Fitting a nanobody to a desulfoferrodoxin domain protein

The starting design was a nanobody of 122 residues that had no reliably predicted way of sitting on its target, a desulfoferrodoxin ferrous iron-binding domain-containing protein from Bacteroidota. Nothing was assayed: all structures and effects on binding were computed.

Target sequence: MKKIILPFIFLTLFALASKADPAKKVNLIYKSDTLSIEIVHPVKNANDHYIDLIIVLIDDKEFKTYKPKKQTNINAELMKIVIPKLKKGSEIVVKTRCNQFGNKNGSLDVQ

Starting nanobody: QVQLQESGGGLVQPGGSLTLSCAASGYTISDYNMGWFRQAPGKENEGVAAISPNGNKATYADSVKGRFTISRDNAKDTVYLRMNSLKPEDTAIYYCASPRFDPRNKSDVEYWGQGTQVTVSS

In silico complex, binder last:
């Protein structure tokens, strides 16, 4: 078994039975107390097919949850979030979900 | 308080049919992937079916594809699993679940139901 251990075998079978469409990439920049999030997710119709859940975690604690009802444009979901005064060394994790199955995370260590 | 309550299990002959229902209370299921998992005696818990938050996509384990149909009624906060052509190997406790991100990952389940027994006699 490649990277898949015994408890995750049924996860692999479930994935083979579905057509997931996660984001391709989650790019994060933290600058001037602002987190810029780019969720690369090419779609044909941003009103029907979009990132429908975004959770921002700071040091493994949920900070904010967003539930978009459409995508910014056909190429990506874009957002900027003011997060005051993160300490150097804090970890930002952004978890994303497509409304047609699929997840993708991005992470960033604060400088 | 969040609760998921399954119903509709029971004893059925091979080739028979059952429909499971899962009623949610204390939260709105339209924000979640919803799924059915099962645990047969002596086996690991496995994903059976999942449905996207708005109901426009569904996925199934290969072992049930073509026989089982998942559906949801978000207005009633209820999820269904129609099971046809039941086989002895479908015997298990069936759980309704609300995975948040990955419908395939039982560790991503935020809320589990109580379970309902389905027994298919050989």
């Amino acid at each position: 078994m490649k990277k898949i251990i015994l408890p995750f075998i049924f996860l692999t079978l479930f994935a083979l039975a579905s057509k997931a469409d996660p984001a391709k990439k989650v790019n994060l920049i933290y600058k001037s107390d602002t987190l810029s999030i780019e969720i690369v997710h090419p779609v044909k119709n941003a009103n029907d097919h979009y990132i429908d859940l975004i959770i921002v975690l700071i040091d493994d604690k949920e900070f904010k949850t967003y539930k978009p009802k459409k995508q910014t444009n056909i190429n990506a979901e874009l957002m900027k979030i003011v997060i005051p005064k993160l300490k150097k060394g804090s970890e930002i994790v952004v978890k994303t979900r497509c409304n047609q199955f699929g997840n993708k995370n991005g992470s960033l260590d604060v400088q | 308080q969040v609760q998921l309550q399954e119903s509709g299990g029971g004893l059925v002959q091979p080739g028979g049919s059952l429909t499971l229902s899962c009623a949610a209370s204390g939260y709105t299921i339209s924000d979640y992937n919803m799924g059915w998992f099962r645990q047969a005696p002596g086996k690991e818990n496995e994903g059976v079916a999942a449905i996207s938050p708005n109901g426009n996509k569904a996925t199934y384990a290969d072992s049930v594809k073509g026989r089982f149909t998942i559906s949801r009624d978000n207005a009633k906060d209820t999820v269904y699993l129609r099971m046809n052509s039941l086989k002895p190997e479908d015997t298990a406790i069936y759980y309704c679940a609300s995975p948040r991100f990955d419908p395939r990952n039982k560790s991503d389940v935020e809320y589990w139901g109580q379970g309902t027994q389905v027994t298919v006699s050989s």

Residues are numbered sequentially along each chain, without an antibody numbering scheme. Every mutation was made in the binder, within its recognition loops CDR1, CDR2 and CDR3. Each design was built from the running best, initially the starting nanobody, and compared with it.

The first design changed N to D at position 56 and A to M at position 58, both in CDR2 and neither with known target partners. Introduced into this binder, the pair was a predicted setback for binding. The added negative charge and longer hydrophobic side chain produced no dependable pose, so contacts could not explain the loss.

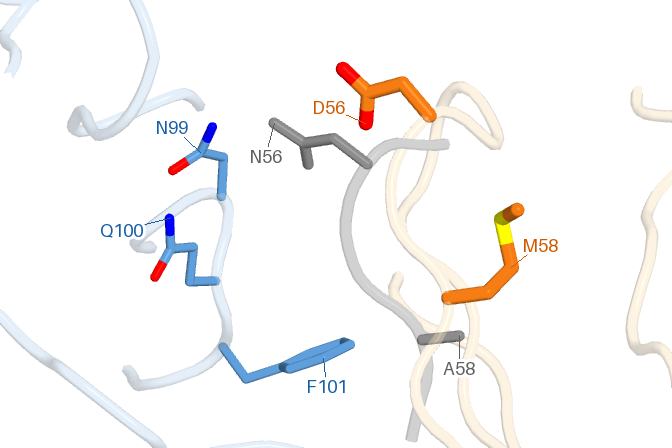
N to D at position 56 and A to M at position 58, with old side chains gray, new ones orange and target N99, Q100 and F101 blue. Throughout, dashed lines are the polar contacts of just the one model drawn; only those that persist from model to model count as bonds in the text.

The second design changed Y to M at position 32 in CDR1, N to L at position 54 in CDR2 and R to Q at position 104 in CDR3. The computed verdict was neutral for binding. Giving up a ring, a small amide and a positive charge left the binder's placement unresolved, and the mutations were not kept.

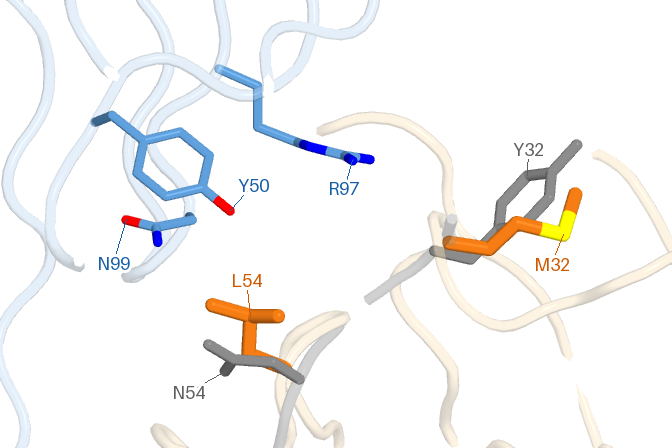
N to L at position 54 and Y to M at position 32, with target Y50, R97 and N99.

The third design carried P to D at position 53 in CDR2 and K to S at position 106 in CDR3. Predicted affinity decreased relative to the running best. Removing proline may have loosened its loop, but there was no trustworthy complex in which to check this.

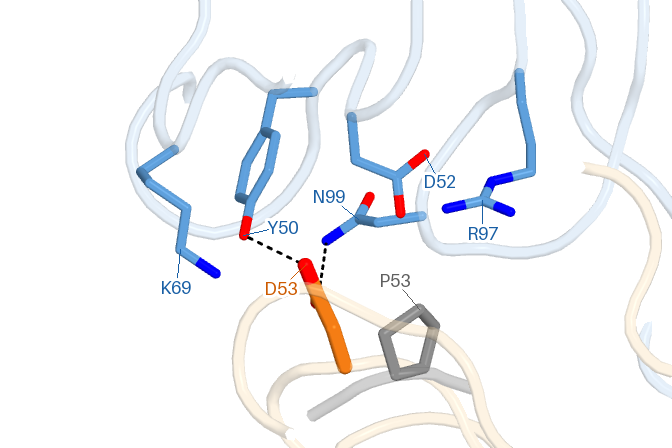
P to D at position 53, with target Y50, D52 and R97.

The fourth design replaced two amides, with N to L at position 33 in CDR1 and N to L at position 105 in CDR3. Together they were a setback for modelled binding. The extra hydrophobic surface did not settle the binder on a site.

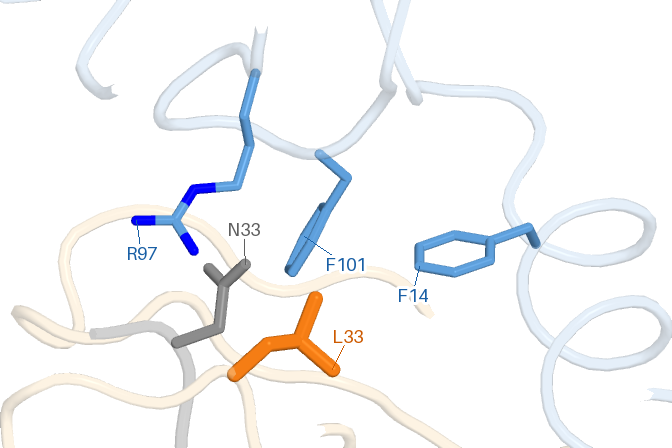
N to L at position 33, with target F14, R97 and F101.

The fifth design altered CDR3 through F to L at position 101 and P to K at position 103. The prediction was destabilizing for binding. An aromatic ring and a backbone restraint had been removed together, and with the pose still uncertain, neither could be singled out.

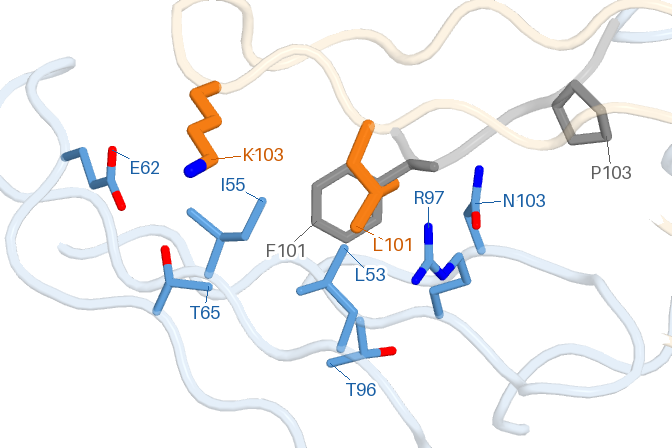
F to L at position 101 and P to K at position 103, with target L53, I55 and R97.

The sixth design removed two positive charges from CDR3, through R to T at position 100 and R to V at position 104. Expected affinity fell below that of the running best. No reliable contacts emerged to explain why, and the starting nanobody stayed in place.

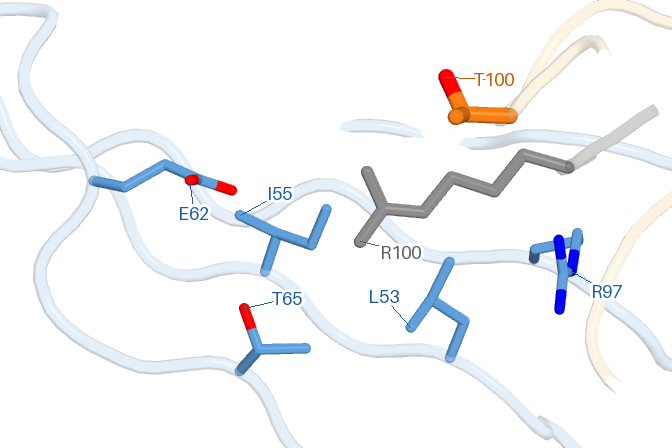
R to T at position 100, with target I55, E62 and R97.

The seventh design combined N to I at position 33, S to T at position 52 and N to R at position 56. None of the old residues had assignable partners. In this binder, the combination was a predicted improvement for binding, and it became the running best.

A defined pose now appeared. Binder I33 rested against target R97 and F101, binder T52 lay against target N99 and F101, and binder R56 formed a salt bridge with target D48. Isoleucine and threonine both branch close to the backbone and plausibly gave the target's aromatic ring a firm seat, although the three contributions were not separated.

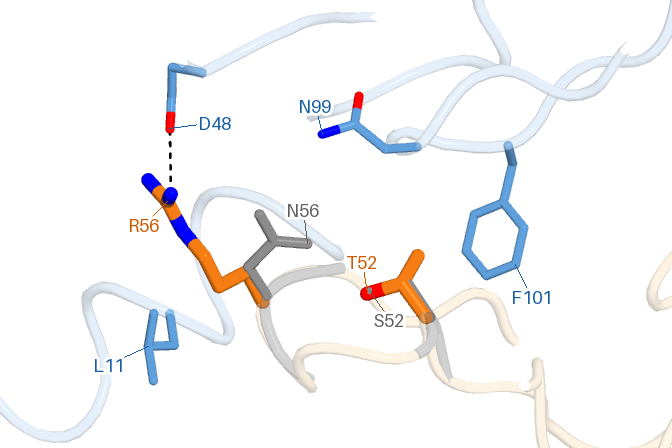
S to T at position 52 and N to R at position 56, with target D48, N99 and F101 and the old binder laid onto the new pose.

The eighth design changed D to Q at position 31 and I to Y at position 33. Binder D31 had formed a salt bridge with target K69, while I33 had met target R97 and F101. The modelled effect was destabilizing for binding, and the pose became uncertain. Glutamine lacks the charge for a salt bridge, and tyrosine may have been too large for the space isoleucine filled.

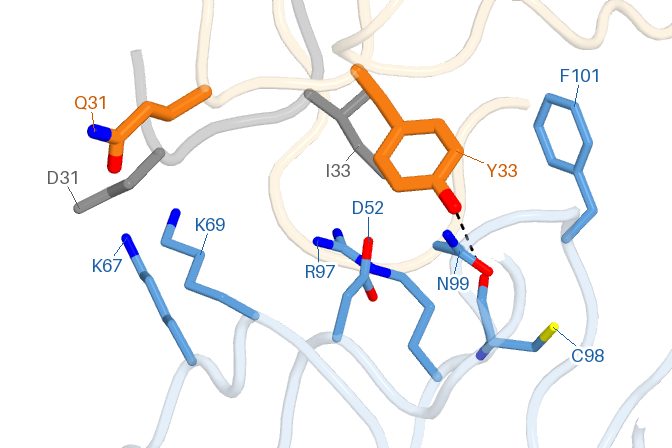
I to Y at position 33 and D to Q at position 31, with target K69, R97 and F101.

The ninth design made D to Y at position 31, A to V at position 50 and F to G at position 101. Binder D31 had paired with target K69, and A50 had touched target F101. The binder's own F101 had covered target L53, I55, K95, T96, R97 and N103. Predicted affinity dropped far below the running best, with no clear pose remaining. Stripping the side chain from so broad a patch was a likely cause, though the other mutations may have contributed.

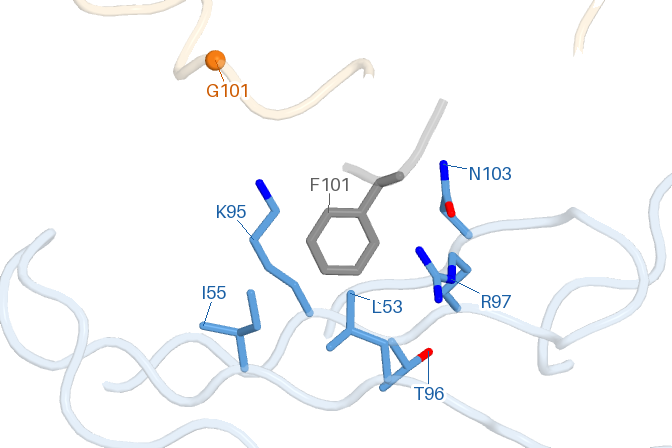
F to G at position 101, laid onto the earlier pose, with target L53, I55, K95 and R97.

The tenth design changed I to Y at position 51, which had only grazed target F101, and F to M at position 101, over the patch around target L53 and I55. The pair was a neutral change for predicted binding and was not kept.

Binder Y51 remained marginal, while M101 retained the ring's partners and the backbone hydrogen bond to target N103. The pose shifted, bringing binder R100 to target I55 and T65 and drawing binder K57 off target F101. The patch apparently accepted a sizeable hydrophobic side chain without requiring a ring.

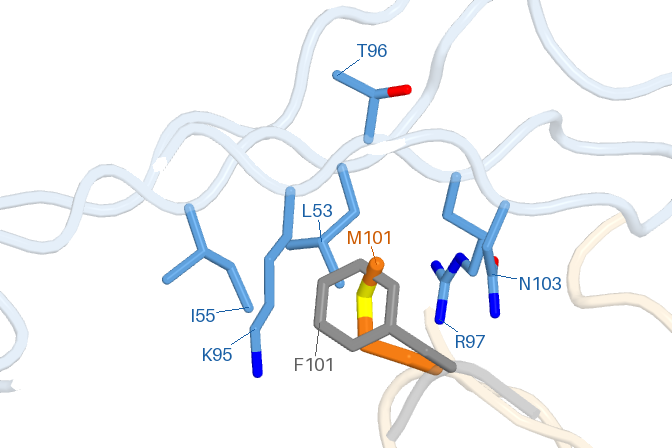
F to M at position 101, with target L53, I55, R97 and N103.

The eleventh design changed K to V at position 57 and R to Y at position 100. Binder K57 had lain along target Q100 and F101, hydrogen bonding to the former, and binder R100 had formed a salt bridge with target E62. The computed verdict was strongly destabilizing for binding. The binder could no longer be placed reliably, perhaps because valine lacked lysine's reach or because tyrosine could not replace the charge pair.

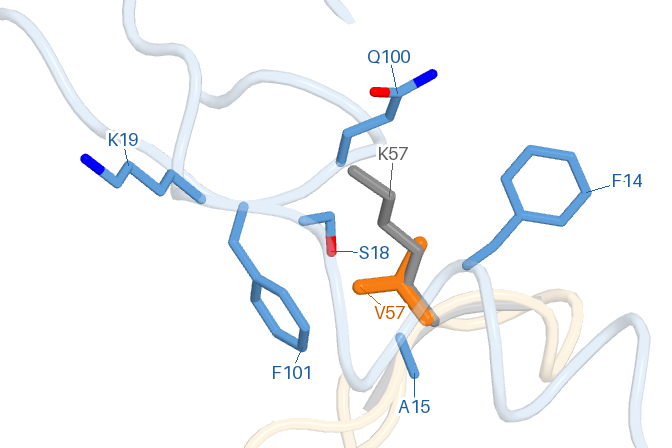
K to V at position 57, laid onto the earlier pose, with target Q100 and F101.

The twelfth design carried I to V at position 33, P to A at position 53 and A to T at position 58. Binder I33 had pressed on target R97 and F101, whereas P53 had only brushed target D52 and R97, and A58 target F101. Modelled affinity decreased, and the pose lost definition. Valine may have left a small gap, or alanine may have made CDR2 more mobile.

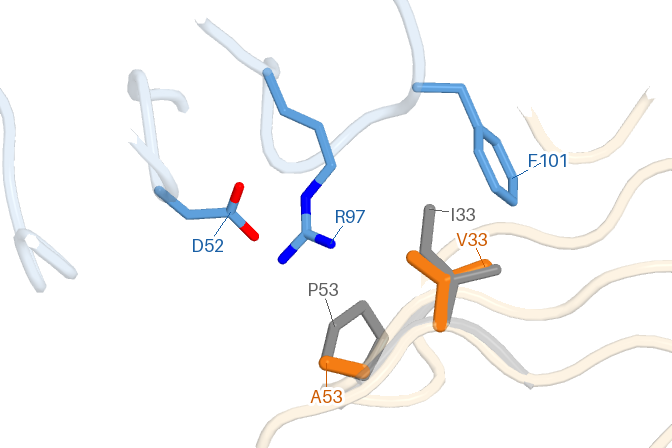
I to V at position 33 and P to A at position 53, laid onto the earlier pose, with target D52, R97 and F101.

The thirteenth design made I to D at position 33, R to W at position 56 and K to T at position 57. Between them, the old residues had engaged target D48, R97, Q100 and F101. The set was a large predicted setback and left no dependable pose. Placing a carboxylate beside the target's nonpolar ring was one plausible cost, and shortening position 57 was another.

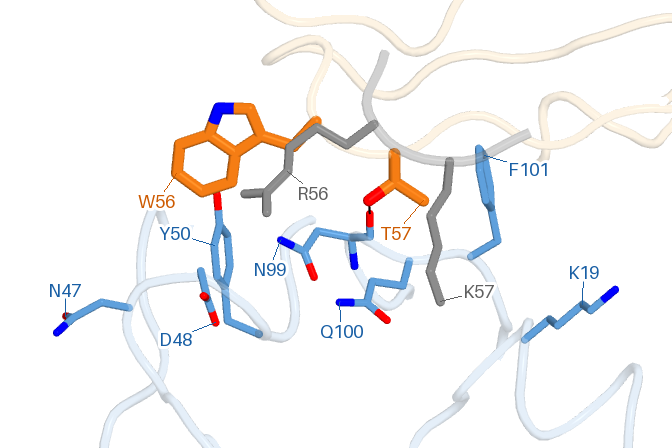
K to T at position 57 and R to W at position 56, with target D48, Q100 and F101.

The fourteenth design changed I to L at position 33, P to H at position 53 and D to S at position 102. Binder I33 had sat against target R97 and F101, P53 had skimmed target D52 and R97, and D102 had just reached target N103. The prediction was strongly destabilizing for binding, with the placement unresolved. Since leucine preserves hydrophobicity and the other contacts were light, side-chain shape or loop conformation may have mattered.

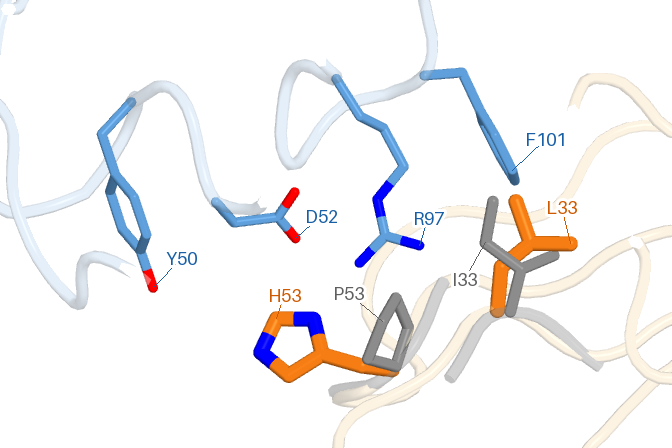
P to H at position 53 and I to L at position 33, laid onto the earlier pose, with target D52, R97 and F101.

The fifteenth design carried S to D at position 30 and K to R at position 57. Binder S30 had no lasting partner, while K57 had contacted target Q100 and F101. Predicted affinity increased greatly, and this design became the running best.

Binder R57 lay against the same two residues, without lysine's hydrogen bond, and D30 made no persistent contact. The pose shifted so that binder D31 touched target K67. Arginine's flat guanidinium group may have suited the neighbouring amide and ring, and the added acid may have attracted target lysines from a distance. The contacts alone did not explain so large a gain.

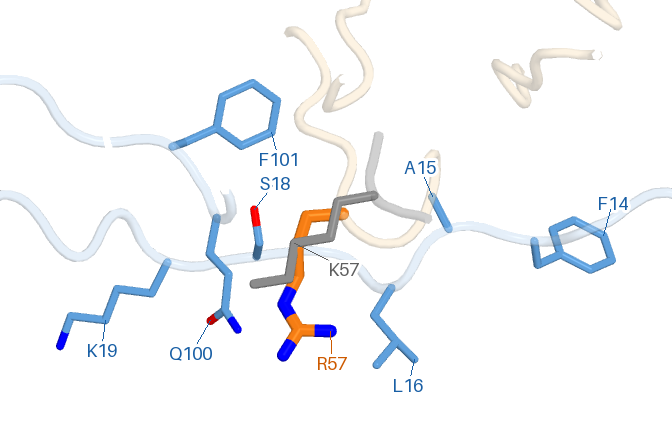
K to R at position 57, with target F14, Q100 and F101.

The sixteenth design made I to V at position 33, R to G at position 56 and P to L at position 103. Binder I33 and P103 had both touched target F101, and R56 had paired with target D48. These mutations were a large setback for computed binding, and no clear pose survived. Adding glycine and removing proline could have loosened two loops while valine thinned the packing.

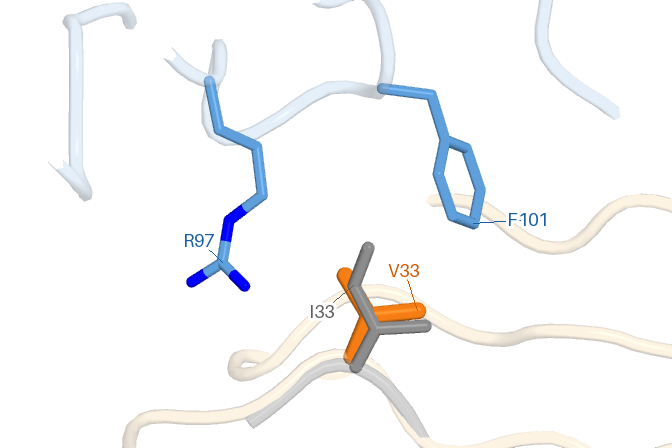
I to V at position 33, laid onto the earlier pose, with target R97 and F101.

The seventeenth design changed T to A at position 52, which by then met target Q100 and F101, and D to P at position 102, which lightly touched target N103. The modelled verdict was strongly destabilizing for binding, and the pose became unreliable. Alanine probably offered the target's ring less support, while proline may have distorted CDR3.

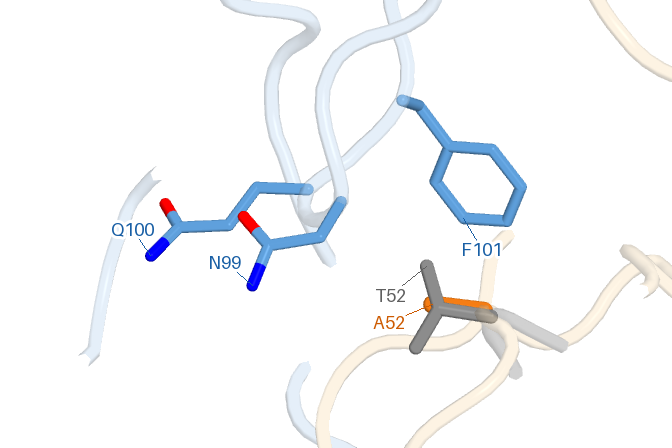
T to A at position 52, laid onto the earlier pose, with target N99, Q100 and F101.

The eighteenth design carried D to N at position 31 and D to E at position 108. Binder D31 had touched target K67, paired with target K69 and made a backbone hydrogen bond to target R97, whereas D108 had no regular partner. Expected affinity fell far below the running best, leaving no definite pose. Asparagine keeps aspartate's shape without its charge, which suggested that the charge mattered, although an effect of position 108 on CDR3 remained possible.

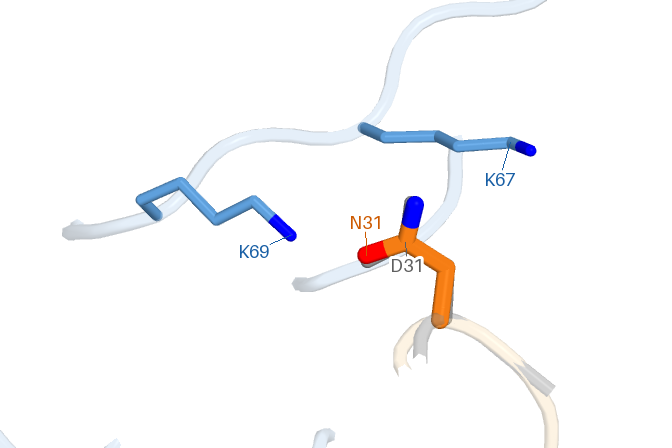
D to N at position 31, laid onto the earlier pose, with target K67 and K69.

The nineteenth design changed R to N at position 56, restoring the starting residue, and P to A at position 99. Binder R56 had formed the salt bridge with target D48, and P99 had made no sustained contact. The pair was a predicted improvement for binding and was kept.

Binder N56 only grazed target N99 and Q100, and A99 gained no steady partner. The pose shifted, however, bringing binder P53 against target R97 and binder R100 against target L53 and I55. Binder D31 exchanged its salt bridge to target K69 for one to K67, and binder P103 left target F101. The bridge to target D48 was thus dispensable here. Alanine may have let CDR3 settle differently, but neither mutation was tested alone.

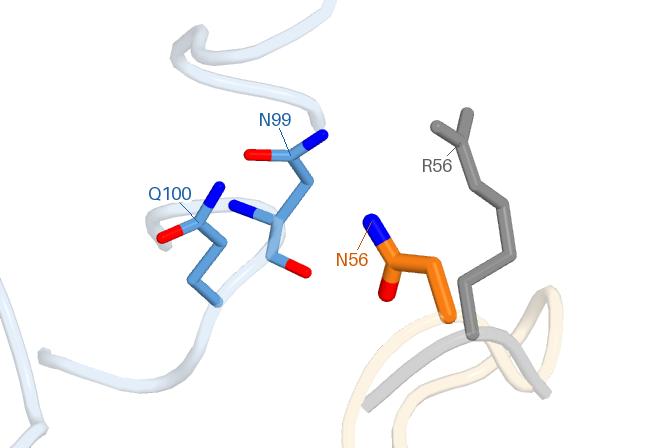
R to N at position 56, with target N99 and Q100 and the old binder laid onto the new pose.

This design was the best overall, with a confidently modelled interface and far better predicted binding than the start. It differed from the starting nanobody by carrying D30, I33, T52, R57 and A99.

Final nanobody: QVQLQESGGGLVQPGGSLTLSCAASGYTIDDYIMGWFRQAPGKENEGVAAITPNGNRATYADSVKGRFTISRDNAKDTVYLRMNSLKPEDTAIYYCASARFDPRNKSDVEYWGQGTQVTVSS

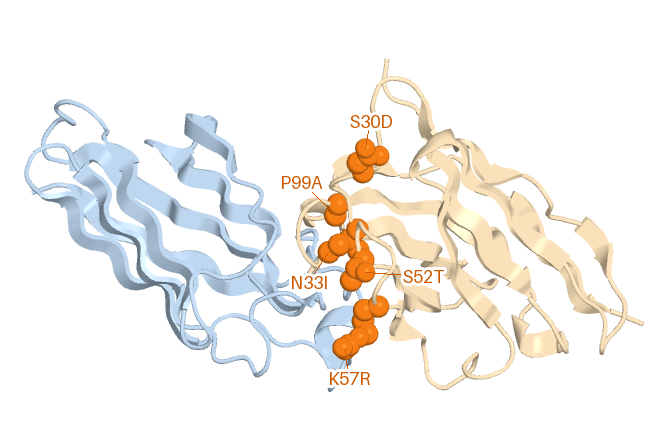
The final complex, with the target pale blue, the binder pale orange and side chains that differ from the start as orange spheres.

The predictions favored a binder that surrounded target F101, using a small A50, branched I33 and T52, a long R57 and nearby T59. They also favored a large hydrophobic residue at binder position 101, phenylalanine or apparently methionine, over target L53, I55 and K95 to R97. Complementary charges accompanied this packing, with an acid at binder position 31 facing target K67 or K69 and arginine at position 100 facing target E62.

In the final model, binder D102 also hydrogen bonded to target G102 and N103. The target's hydrophobic stretch from F10 to F14 met binder P103 and K106, along with framework residues F37, G47 and W112, which were never varied.

The predictions disfavored designs that neutralized position 31 or 100, replaced I33 even with valine or leucine, shortened position 52 or 57, emptied position 101, or substituted P53, D102 or P103. Because mutations always came in groups, each preference remained an inference. Taken together, they favored close packing around the target's F101, cover for its L53 and I55 patch, and matched charges alongside.